# Editing an antibody Fv against a DUF2922 domain-containing protein

The target, a DUF2922 domain-containing protein from Eubacteriales: MKLWIKTYVGDKITNSIVLSKKGVSRDVFDEMLKEAVDAFDLSTPVVLSQHFHHFANYNSVKFLPRDFVEPVDFDKLVVENVKED

The starting Fv, numbered sequentially along each chain: VH: DVQLQESGPSLVKPSQTLSLTCSVTGDSSNILYWSWIRKFPGNRLEYMGFVDVDDETEYNPSLKSRISITRDTSKNQYYLDLNSVTTEDTATYYCANGSLEYWGQGTLVTVSA VL: DIVLTQSPATLSVTPGNSVSLSCRASQSVDDYLHWYQQKSHESPRLLIKYASQSLSGIPSRFSGSGSGTDFTLSINSVETEDFGMYFCQQDLSSLSTFGGGTKLEIK

The two are predicted to dock like this:
């Protein structure tokens, strides 16, 4: 699984990372998200089952400031599957 | 490049279990959720539930005591079992991926004595 | 459950004219609303995802708009191959629901 994980303010990307790991599962997704937010010096957002469902079905999912326990200074964090169809 | 095809009986008697198979061919490596949907006479669609890549399931509450969705990755097949059917379960049954972008052709199942 | 109410139930149109189909949700679904076409003896075909996002292979005359509870599918200059059923579908949570459909038919 190859993910592009970004934070946005408006249309501007403010953090960006590309990660690759073997496997396709909720556990692998959670692990890669944690690695990305650690790299951005952020806490891990609350991940609900619908987040992985939307990521799996639409190759993209967004996390909003309300999904983070601590305040954040961006409008959204986006996880995008960049592996080709 | 992915194709889904439903198979199973077209006629089932009341109180029996309706069992259908979805066979998947082509490149399914990016498909992580497998869904069943049915269309009743009169064009009403009902989402029945799914199984995901971790074998986790979620079912429509109206069906949860009667429905089972499972998969066999070695055969690239996904299954629907609907127990204790009545004539109200007469419908065209579809398998689809999670985003409902790829659909099988559908199979009409009639529940009749 | 989230109920999707589609209107009108039947829409008669002369080819070349434009139409709008409505889908109203009983509670906000944000932009997790998708549109499908189903012609006789065919499987549903995804037209629009996330209220307004276009898909490869879908004619540009199909467009979607709305968010929250009120959604519209627009067909600009209807063609004869467009006649059939149109459904909205929401998946705000993992379990989807569908609208009752709009039948688009030739006037």
């Amino acid at each position: 699984m190859k993910l592009w994980i970004k934070t946005y303010v408006g249309d501007k990307i403010t953090n960006s990372i590309v990660l690759s790991k073997k496997g396709v599962s909720r556990d692998v997704f959670d692990e890669m998200l944690k690695e990305a937010v650690d790299a951005f010096d952020l806490s891990t957002p609350v991940v609900l089952s619908q987040h992985f469902h939307h990521f799996a079905n639409y190759n993209s999912v967004k996390f909003l400031p309300r999904d983070f326990v601590e305040p954040v200074d961006f409008d959204k964090l986006v996880v995008e599957n960049v592996k080709e169809d | 490049d992915v194709q889904l095809q439903e198979s199973g009986p077209s006629l089932v008697k009341p109180s029996q279990t309706l069992s259908l198979t979805c066979s998947v061919t082509g490149d399914s490596s990016n498909i992580l959720y497998w869904s069943w949907i049915r269309k009743f006479p009169g064009n009403r669609l009902e989402y029945m539930g799914f199984v995901d890549v971790d074998d986790e399931t979620e079912y429509n509450p109206s069906l949860k005591s009667r429905i089972s969705i499972t998969r066999d990755t070695s055969k690239n097949q996904y299954y629907l079992d609907l127990n204790s059917v009545t004539t109200e379960d007469t419908a065209t049954y579809y398998c689809a991926n999670g985003s409902l972008e790829y659909w099988g052709q559908g199979t009409l199942v009639t529940v009749s004595a | 459950d989230i109920v999707l109410t589609q209107s009108p139930a039947t829409l008669s149109v002369t080819p070349g004219n434009s139409v709008s189909l409505s889908c109203r949700a009983s509670q906000s679904v944000d932009d997790y609303l998708h549109w499908y076409q189903q012609k006789s003896h065919e499987s549903p075909r995804l037209l629009i995802k996330y209220a307004s996002q276009s898909l490869s292979g879908i004619p540009s005359r199909f467009s979607g708009s709305g968010s929250g509870t009120d959604f519209t599918l627009s067909i600009n200059s209807v063609e004869t191959e467009d006649f059939g059923m149109y459904f909205c579908q929401q998946d705000l949570s993992s379990l989807s629901t569908f609208g009752g459909g709009t039948k688009l038919e030739i006037k």

Every structure here is computed rather than measured, and every effect comes from comparing predicted interfaces.

## The CDR2 loops and light position 32

What does heavy F50L do in round 1? The variant is predicted to bind worse, so the starting design remains the parent sequence. Heavy F50, in CDR-H2, has no consistent contact with the target, yet with leucine there the complex cannot be modelled reliably. Contacts do not explain this, though the ring may support neighboring loops.

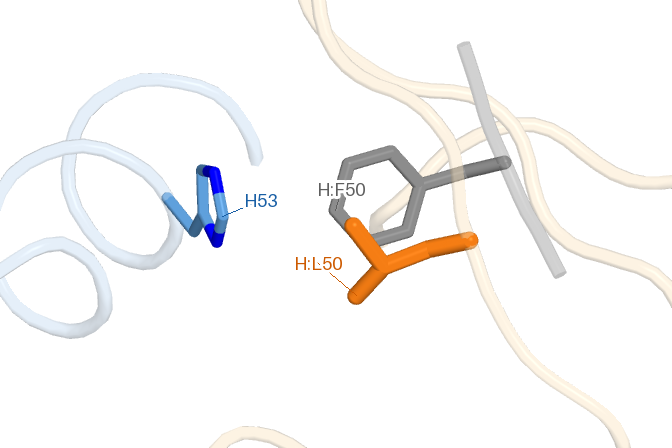
Heavy F50L beside target H53, with the old side chain in gray, the new one in orange and the target in blue. Only one of the repeated predictions is pictured each time, with dashes for its possible hydrogen bonds; a bond that most other predictions lack is treated as absent in the text.

How does heavy V53Y with light Y32R fare in round 2? The pair is disfavored by the calculation and is dropped. In the parent sequence, heavy V53 (CDR-H2) grazes target V24 and S25, while light Y32 (CDR-L1) rests against target H54. The variant has no dependable binding geometry. Tyrosine could crowd the first site, or a flexible, charged arginine could replace the ring poorly at the second.

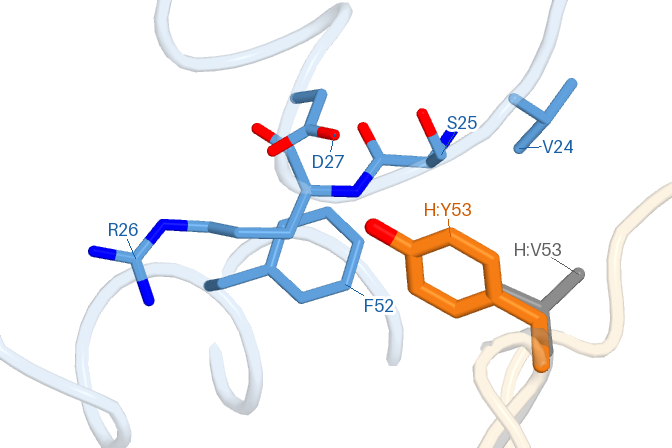
Heavy V53Y, with the variant laid onto the earlier pose, near target V24, S25, R26, D27 and F52.

What follows from light Y50V in round 3? This design is expected to be a much stronger binder and becomes the parent sequence. Position 50, in CDR-L2, lies against target Y58 as either tyrosine or valine, but light Y32 now reaches Y58 as well. In this pose, the swap may let neighboring side chains settle more closely around the target's ring.

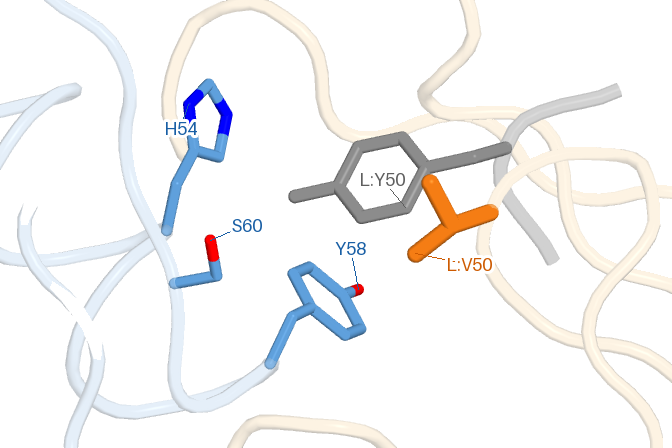
Light Y50V with target H54, Y58 and S60.

## Along target residues 52 to 58

Round 4 combines heavy Y33F/S99F. What is the effect? The edits are predicted to destabilize the complex greatly and are discarded. Heavy Y33 (CDR-H1) had covered target F52, H53 and A56. Heavy S99 (CDR-H3) had nestled against target N57 and Y58, hydrogen bonding to N57 through its backbone. The model can no longer place the Fv with confidence. Replacing a small serine with a ring is the more drastic change, but this round cannot separate the two.

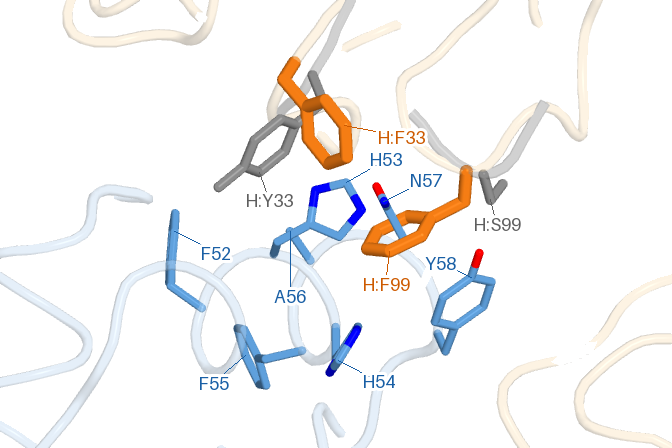
Heavy Y33F/S99F, overlaid on the earlier pose, with target residues F52 through Y58.

Where does light Y32D/L92I leave the design in round 5? It is predicted to bind far worse, and the parent sequence stands. Light Y32 had hydrogen bonded to target H54 and leaned on both H54 and Y58, while the backbone of light L92 (CDR-L3) also bonded to H54. No reliable complex emerges. Aspartate lacks tyrosine's reach and flat surface, and isoleucine, which branches next to the backbone, might disturb the loop.

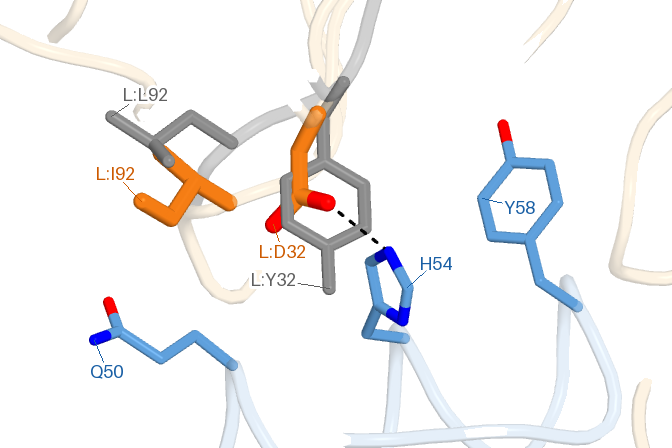
Light Y32D/L92I near target Q50, H54 and Y58.

What about heavy N30R in round 6? Predicted binding is essentially unchanged, so the edit is not kept. Heavy N30, in CDR-H1, has no lasting contact with the target, and the longer arginine only brushes target N81. So glancing a touch probably adds little.

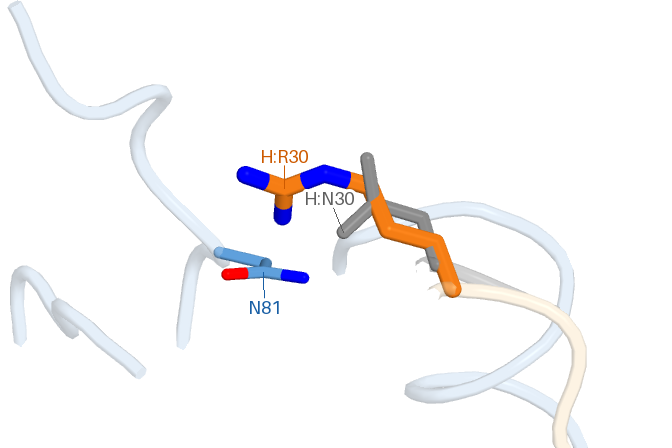
Heavy N30R and target N81.

How does the calculation treat heavy D55G with light D91G in round 7? It strongly disfavors them, and neither is retained. Heavy D55 (CDR-H2) makes no regular contact. Light D91 (CDR-L3), however, bonds to target H54 through its backbone, and both touches and hydrogen bonds to target Y58. The variant's placement is uncertain. Losing the light-chain aspartate is the likelier cause, although either glycine could loosen its loop.

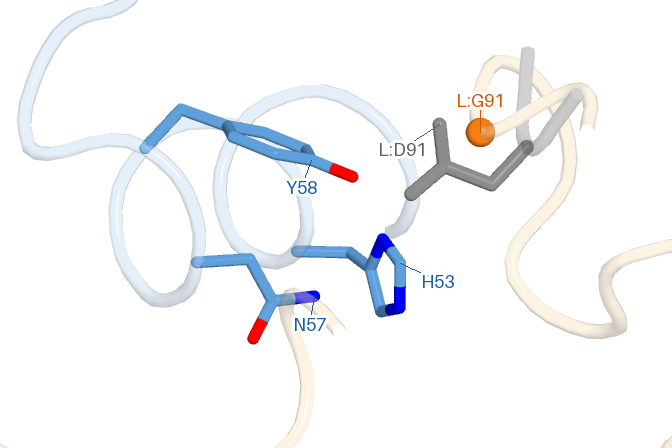
Light D91G with target H53, N57 and Y58.

Round 8 brings in heavy Y33W and light L92Y. What results? A weaker binder is expected, so the parent sequence stays. Tryptophan keeps contact with target H53 and gains contact and a hydrogen bond with N57, but gives up F52 and A56. Light Y92 preserves the backbone bond to target H54. Elsewhere, heavy F50 meets target H53 and light S94 meets target Q50, while heavy S99 leaves target Y58. The new contacts apparently do not repay the lost ones.

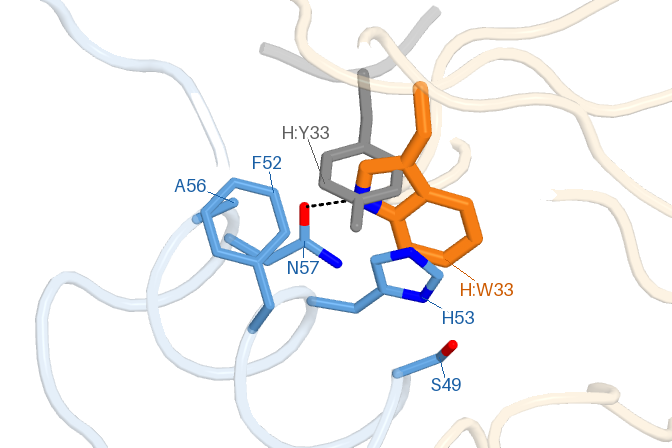
Heavy Y33W among target S49, F52, H53, A56 and N57.

What happens with heavy Y33F and light L92Q in round 9? The variant is predicted to bind about as well as the parent sequence, which is retained. Phenylalanine covers target F52, H53 and A56 just as tyrosine does, so the hydroxyl seems dispensable. Light Q92 keeps the backbone bond to target H54, which needs no particular side chain, and light S94 picks up target Q50. The tolerance of Y33F here points to heavy S99F as the likely problem in round 4.

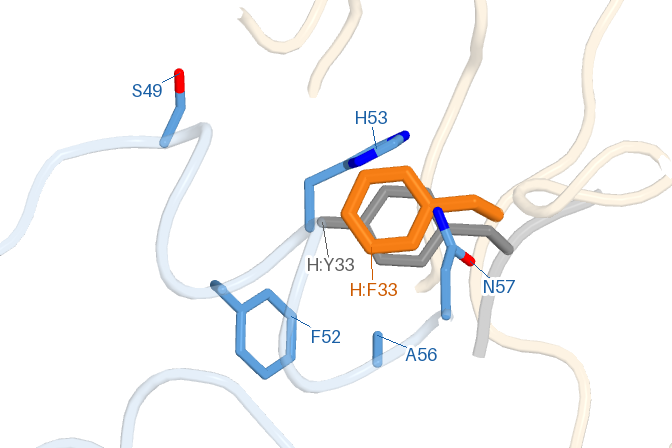
Heavy Y33F among target S49, F52, H53, A56 and N57.

What does light Y32T do by itself in round 10? It is predicted to destabilize the complex severely and is set aside. Tyrosine's hydrogen bond to target H54 and its contacts with H54 and Y58 give way to an unreliable model. Threonine has a hydroxyl, but on a much shorter side chain. Together with the arginine and aspartate variants, this suggests that the site needs tyrosine's reach and aromatic face.

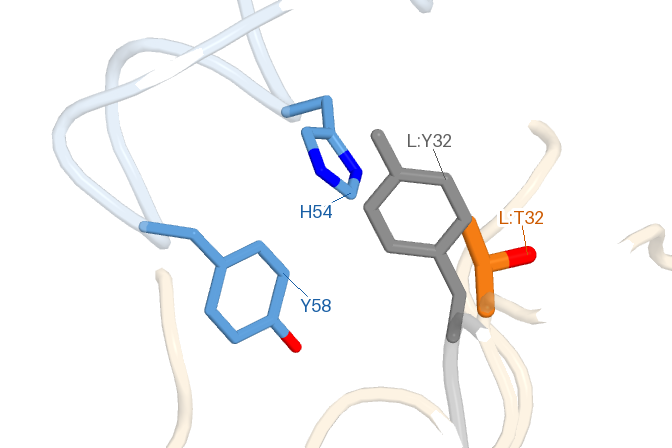
Light Y32T beside target H54 and Y58.

## The heavy-chain loops and light CDR-L2

How does heavy D54K/G98P compare in round 11? It is expected to be a far weaker binder and goes no further. Heavy D54 (CDR-H2) had hydrogen bonded to the backbone of target R26, and the backbone of heavy G98 (CDR-H3) to target N57. The variant yields no trustworthy arrangement. Lysine cannot accept a hydrogen bond as aspartate does, and it brings positive charge near an arginine. Proline restricts the backbone and removes its NH. Either edit could be responsible.

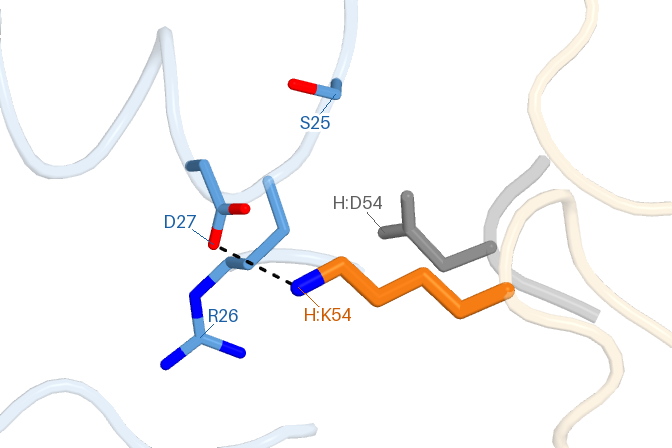
Heavy D54K near target S25, R26 and D27.

What comes of heavy N30R/Y33N in round 12? The pair is favored by the calculation and joins the parent sequence. The Fv shifts on the target. Heavy N33 hydrogen bonds to target H53 and N57 and still touches A56, though it lacks tyrosine's contact with F52. Heavy R30, at a previously idle position, lies along target N59 and K83, bonding to N59 through its own backbone and also to the backbone of target N81.

Heavy L32, F50 and V53 gain contact with target F55, H53 and V24, respectively. In exchange, heavy G98 loses its bond to target N57, and light Y32 and H34 no longer press against target Y58. Since N30R alone made no difference, the smaller, polar residue at 33 may permit the shift that engages the arginine. Y33N is not tested alone, so the gain belongs to the pair.

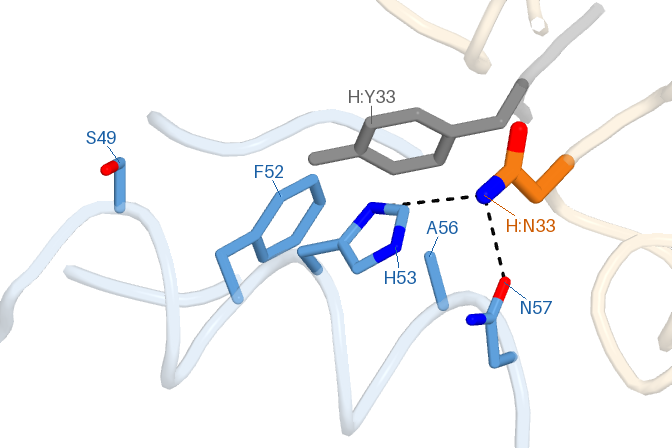
Heavy Y33N among target S49, F52, H53, A56 and N57.

Round 13 tries heavy L32Y with light S93T. What is the verdict? The variant is predicted to bind worse and is not adopted. Heavy L32 (CDR-H1) fits against target V24, F55 and A56. Tyrosine adds a hydrogen bond to target N81 but loses F55, while heavy N33 loses target A56 and heavy V53 loses target F52. Light position 93 (CDR-L3) makes no stable contact with either side chain. Light D30 gains a salt bridge to target R66, but the polar gains seem not to offset the poorer nonpolar fit.

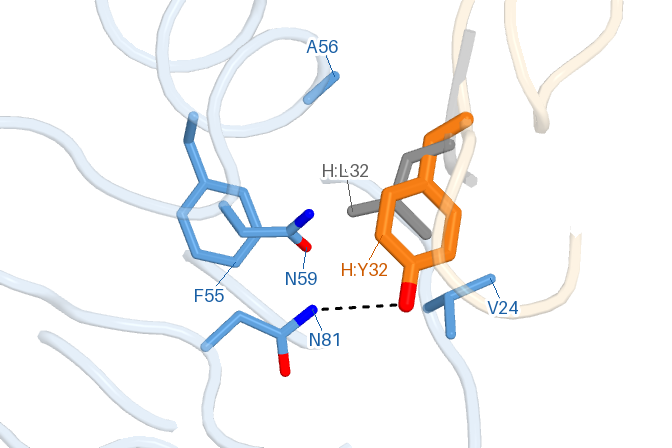
Heavy L32Y with target V24, F55, A56, N59 and N81.

What does heavy G98Q/S99E do in round 14? The calculation disfavors it heavily, leaving the parent sequence as it is. Heavy G98 only skims target N57, and heavy S99 sits against target N57 and Y58. With both enlarged, the binding mode becomes uncertain. CDR-H3 may have little spare room here, and burying a glutamate's charge would also be costly.

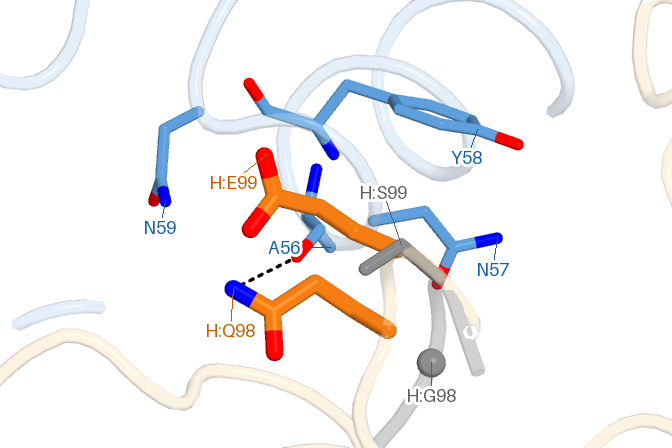
Heavy G98Q/S99E near target A56, N57, Y58 and N59.

How does light V50W/L55M fare in round 15? It is predicted to stabilize the complex, and both edits enter the parent sequence. Since the pose shifted, light V50 has had no steady hold on the target, whereas tryptophan reaches target Y58. Light D91 and L92 also regain backbone hydrogen bonds to target H54. Light position 55, also in CDR-L2, has no persistent contact before or after. Tryptophan is thus the more plausible contributor, although it is not isolated. Valine's advantage over tyrosine in round 3 suggests that the best size here depends on the pose.

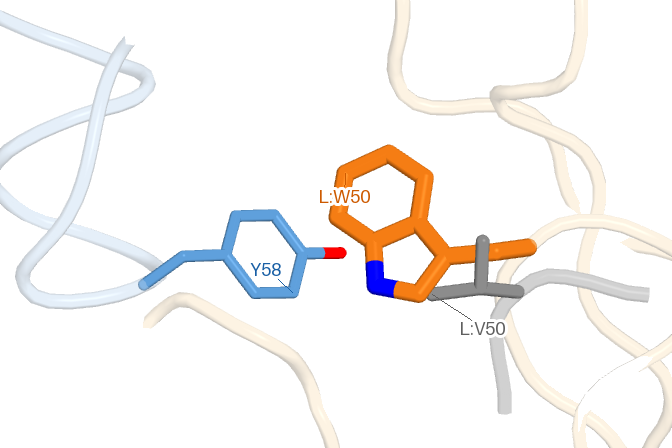
Light V50W and target Y58.

What is the effect of heavy V53I/S99N in round 16? The design is expected to be a weaker binder, so the edits are dropped. Isoleucine touches target V24 and F52 just as valine does, and asparagine keeps target Y58 while adding N57. The contacts offer no clear explanation, though both side chains are larger and might strain a close fit.

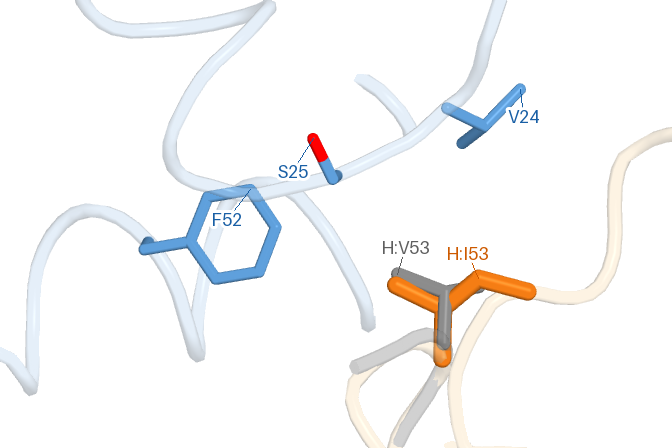
Heavy V53I beside target V24, S25 and F52.

What happens with heavy L32I/N33Y in round 17? It is predicted to bind much worse, and the parent sequence is kept. Heavy L32 had rested on target V24, F55 and A56, and heavy N33 had touched A56 and hydrogen bonded to target H53 and N57. No convincing complex is modelled. Tyrosine suited the earlier pose but may not fit the shifted one, and isoleucine's different branching could also spoil the fit.

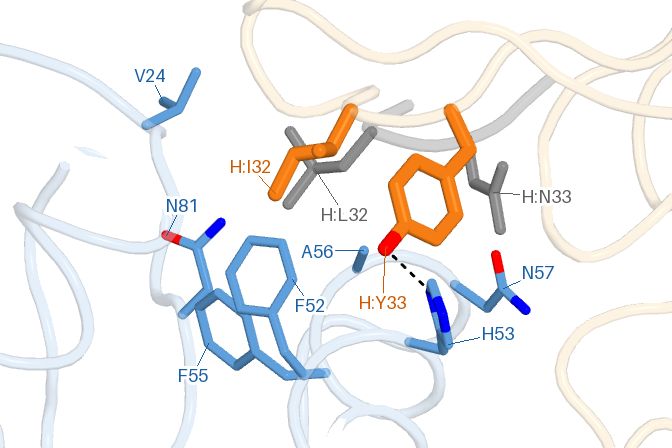
Heavy L32I/N33Y with target V24, F52, H53, F55, A56, N57 and N81.

## The whole interface

The best design is the one from round 15, which differs from the start by heavy N30R/Y33N and light Y50W/L55M. It is predicted to bind far better than the starting Fv, and its interface is modelled with confidence.

Its sequence is: VH: DVQLQESGPSLVKPSQTLSLTCSVTGDSSRILNWSWIRKFPGNRLEYMGFVDVDDETEYNPSLKSRISITRDTSKNQYYLDLNSVTTEDTATYYCANGSLEYWGQGTLVTVSA VL: DIVLTQSPATLSVTPGNSVSLSCRASQSVDDYLHWYQQKSHESPRLLIKWASQSMSGIPSRFSGSGSGTDFTLSINSVETEDFGMYFCQQDLSSLSTFGGGTKLEIK

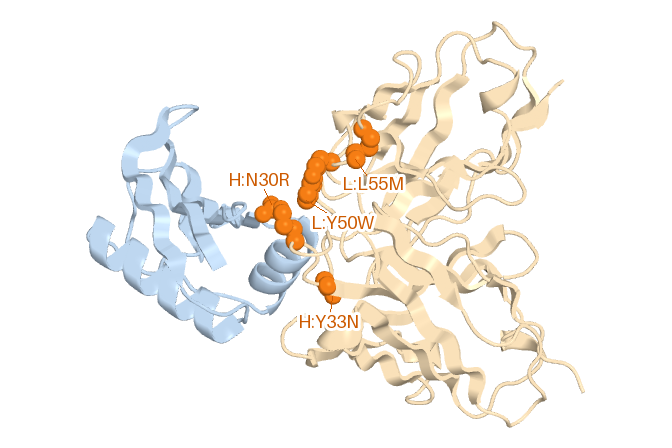
The final complex, with the target in pale blue, the binder in pale orange and side chains that differ from the start as orange spheres.

## What the target wants from a binder

The predictions favor a binder that grips the target's helical stretch from F52 to Y58 with both chains. On the light chain, they favor tyrosine at 32 against target H54, with H34 and D91 hydrogen bonding to target Y58. In the final pose, tryptophan at light 50 also meets Y58. The backbones of light 91, 92 and 94 bond to target H54 or H53, so the shape of CDR-L3 probably matters more than the side chain at 92.

On the heavy chain, they favor arginine at 30 together with asparagine at 33. The arginine reaches target N59, N81 and K83, and the asparagine bonds to target H53 and N57. Compact nonpolar residues, heavy L32 and V53, suit target V24, F52, F55 and A56. Heavy F50 lies against target H53, and heavy D54 bonds to the backbone of target R26.

The calculation disfavors replacing light Y32 or shrinking heavy F50. On less direct evidence from paired edits, it also disfavors enlarging heavy 53, 98 or 99, replacing heavy L32, removing light D91, or reversing the charge at heavy 54. An added contact does not guarantee better predicted binding, and a side chain that suits one pose may not suit the next.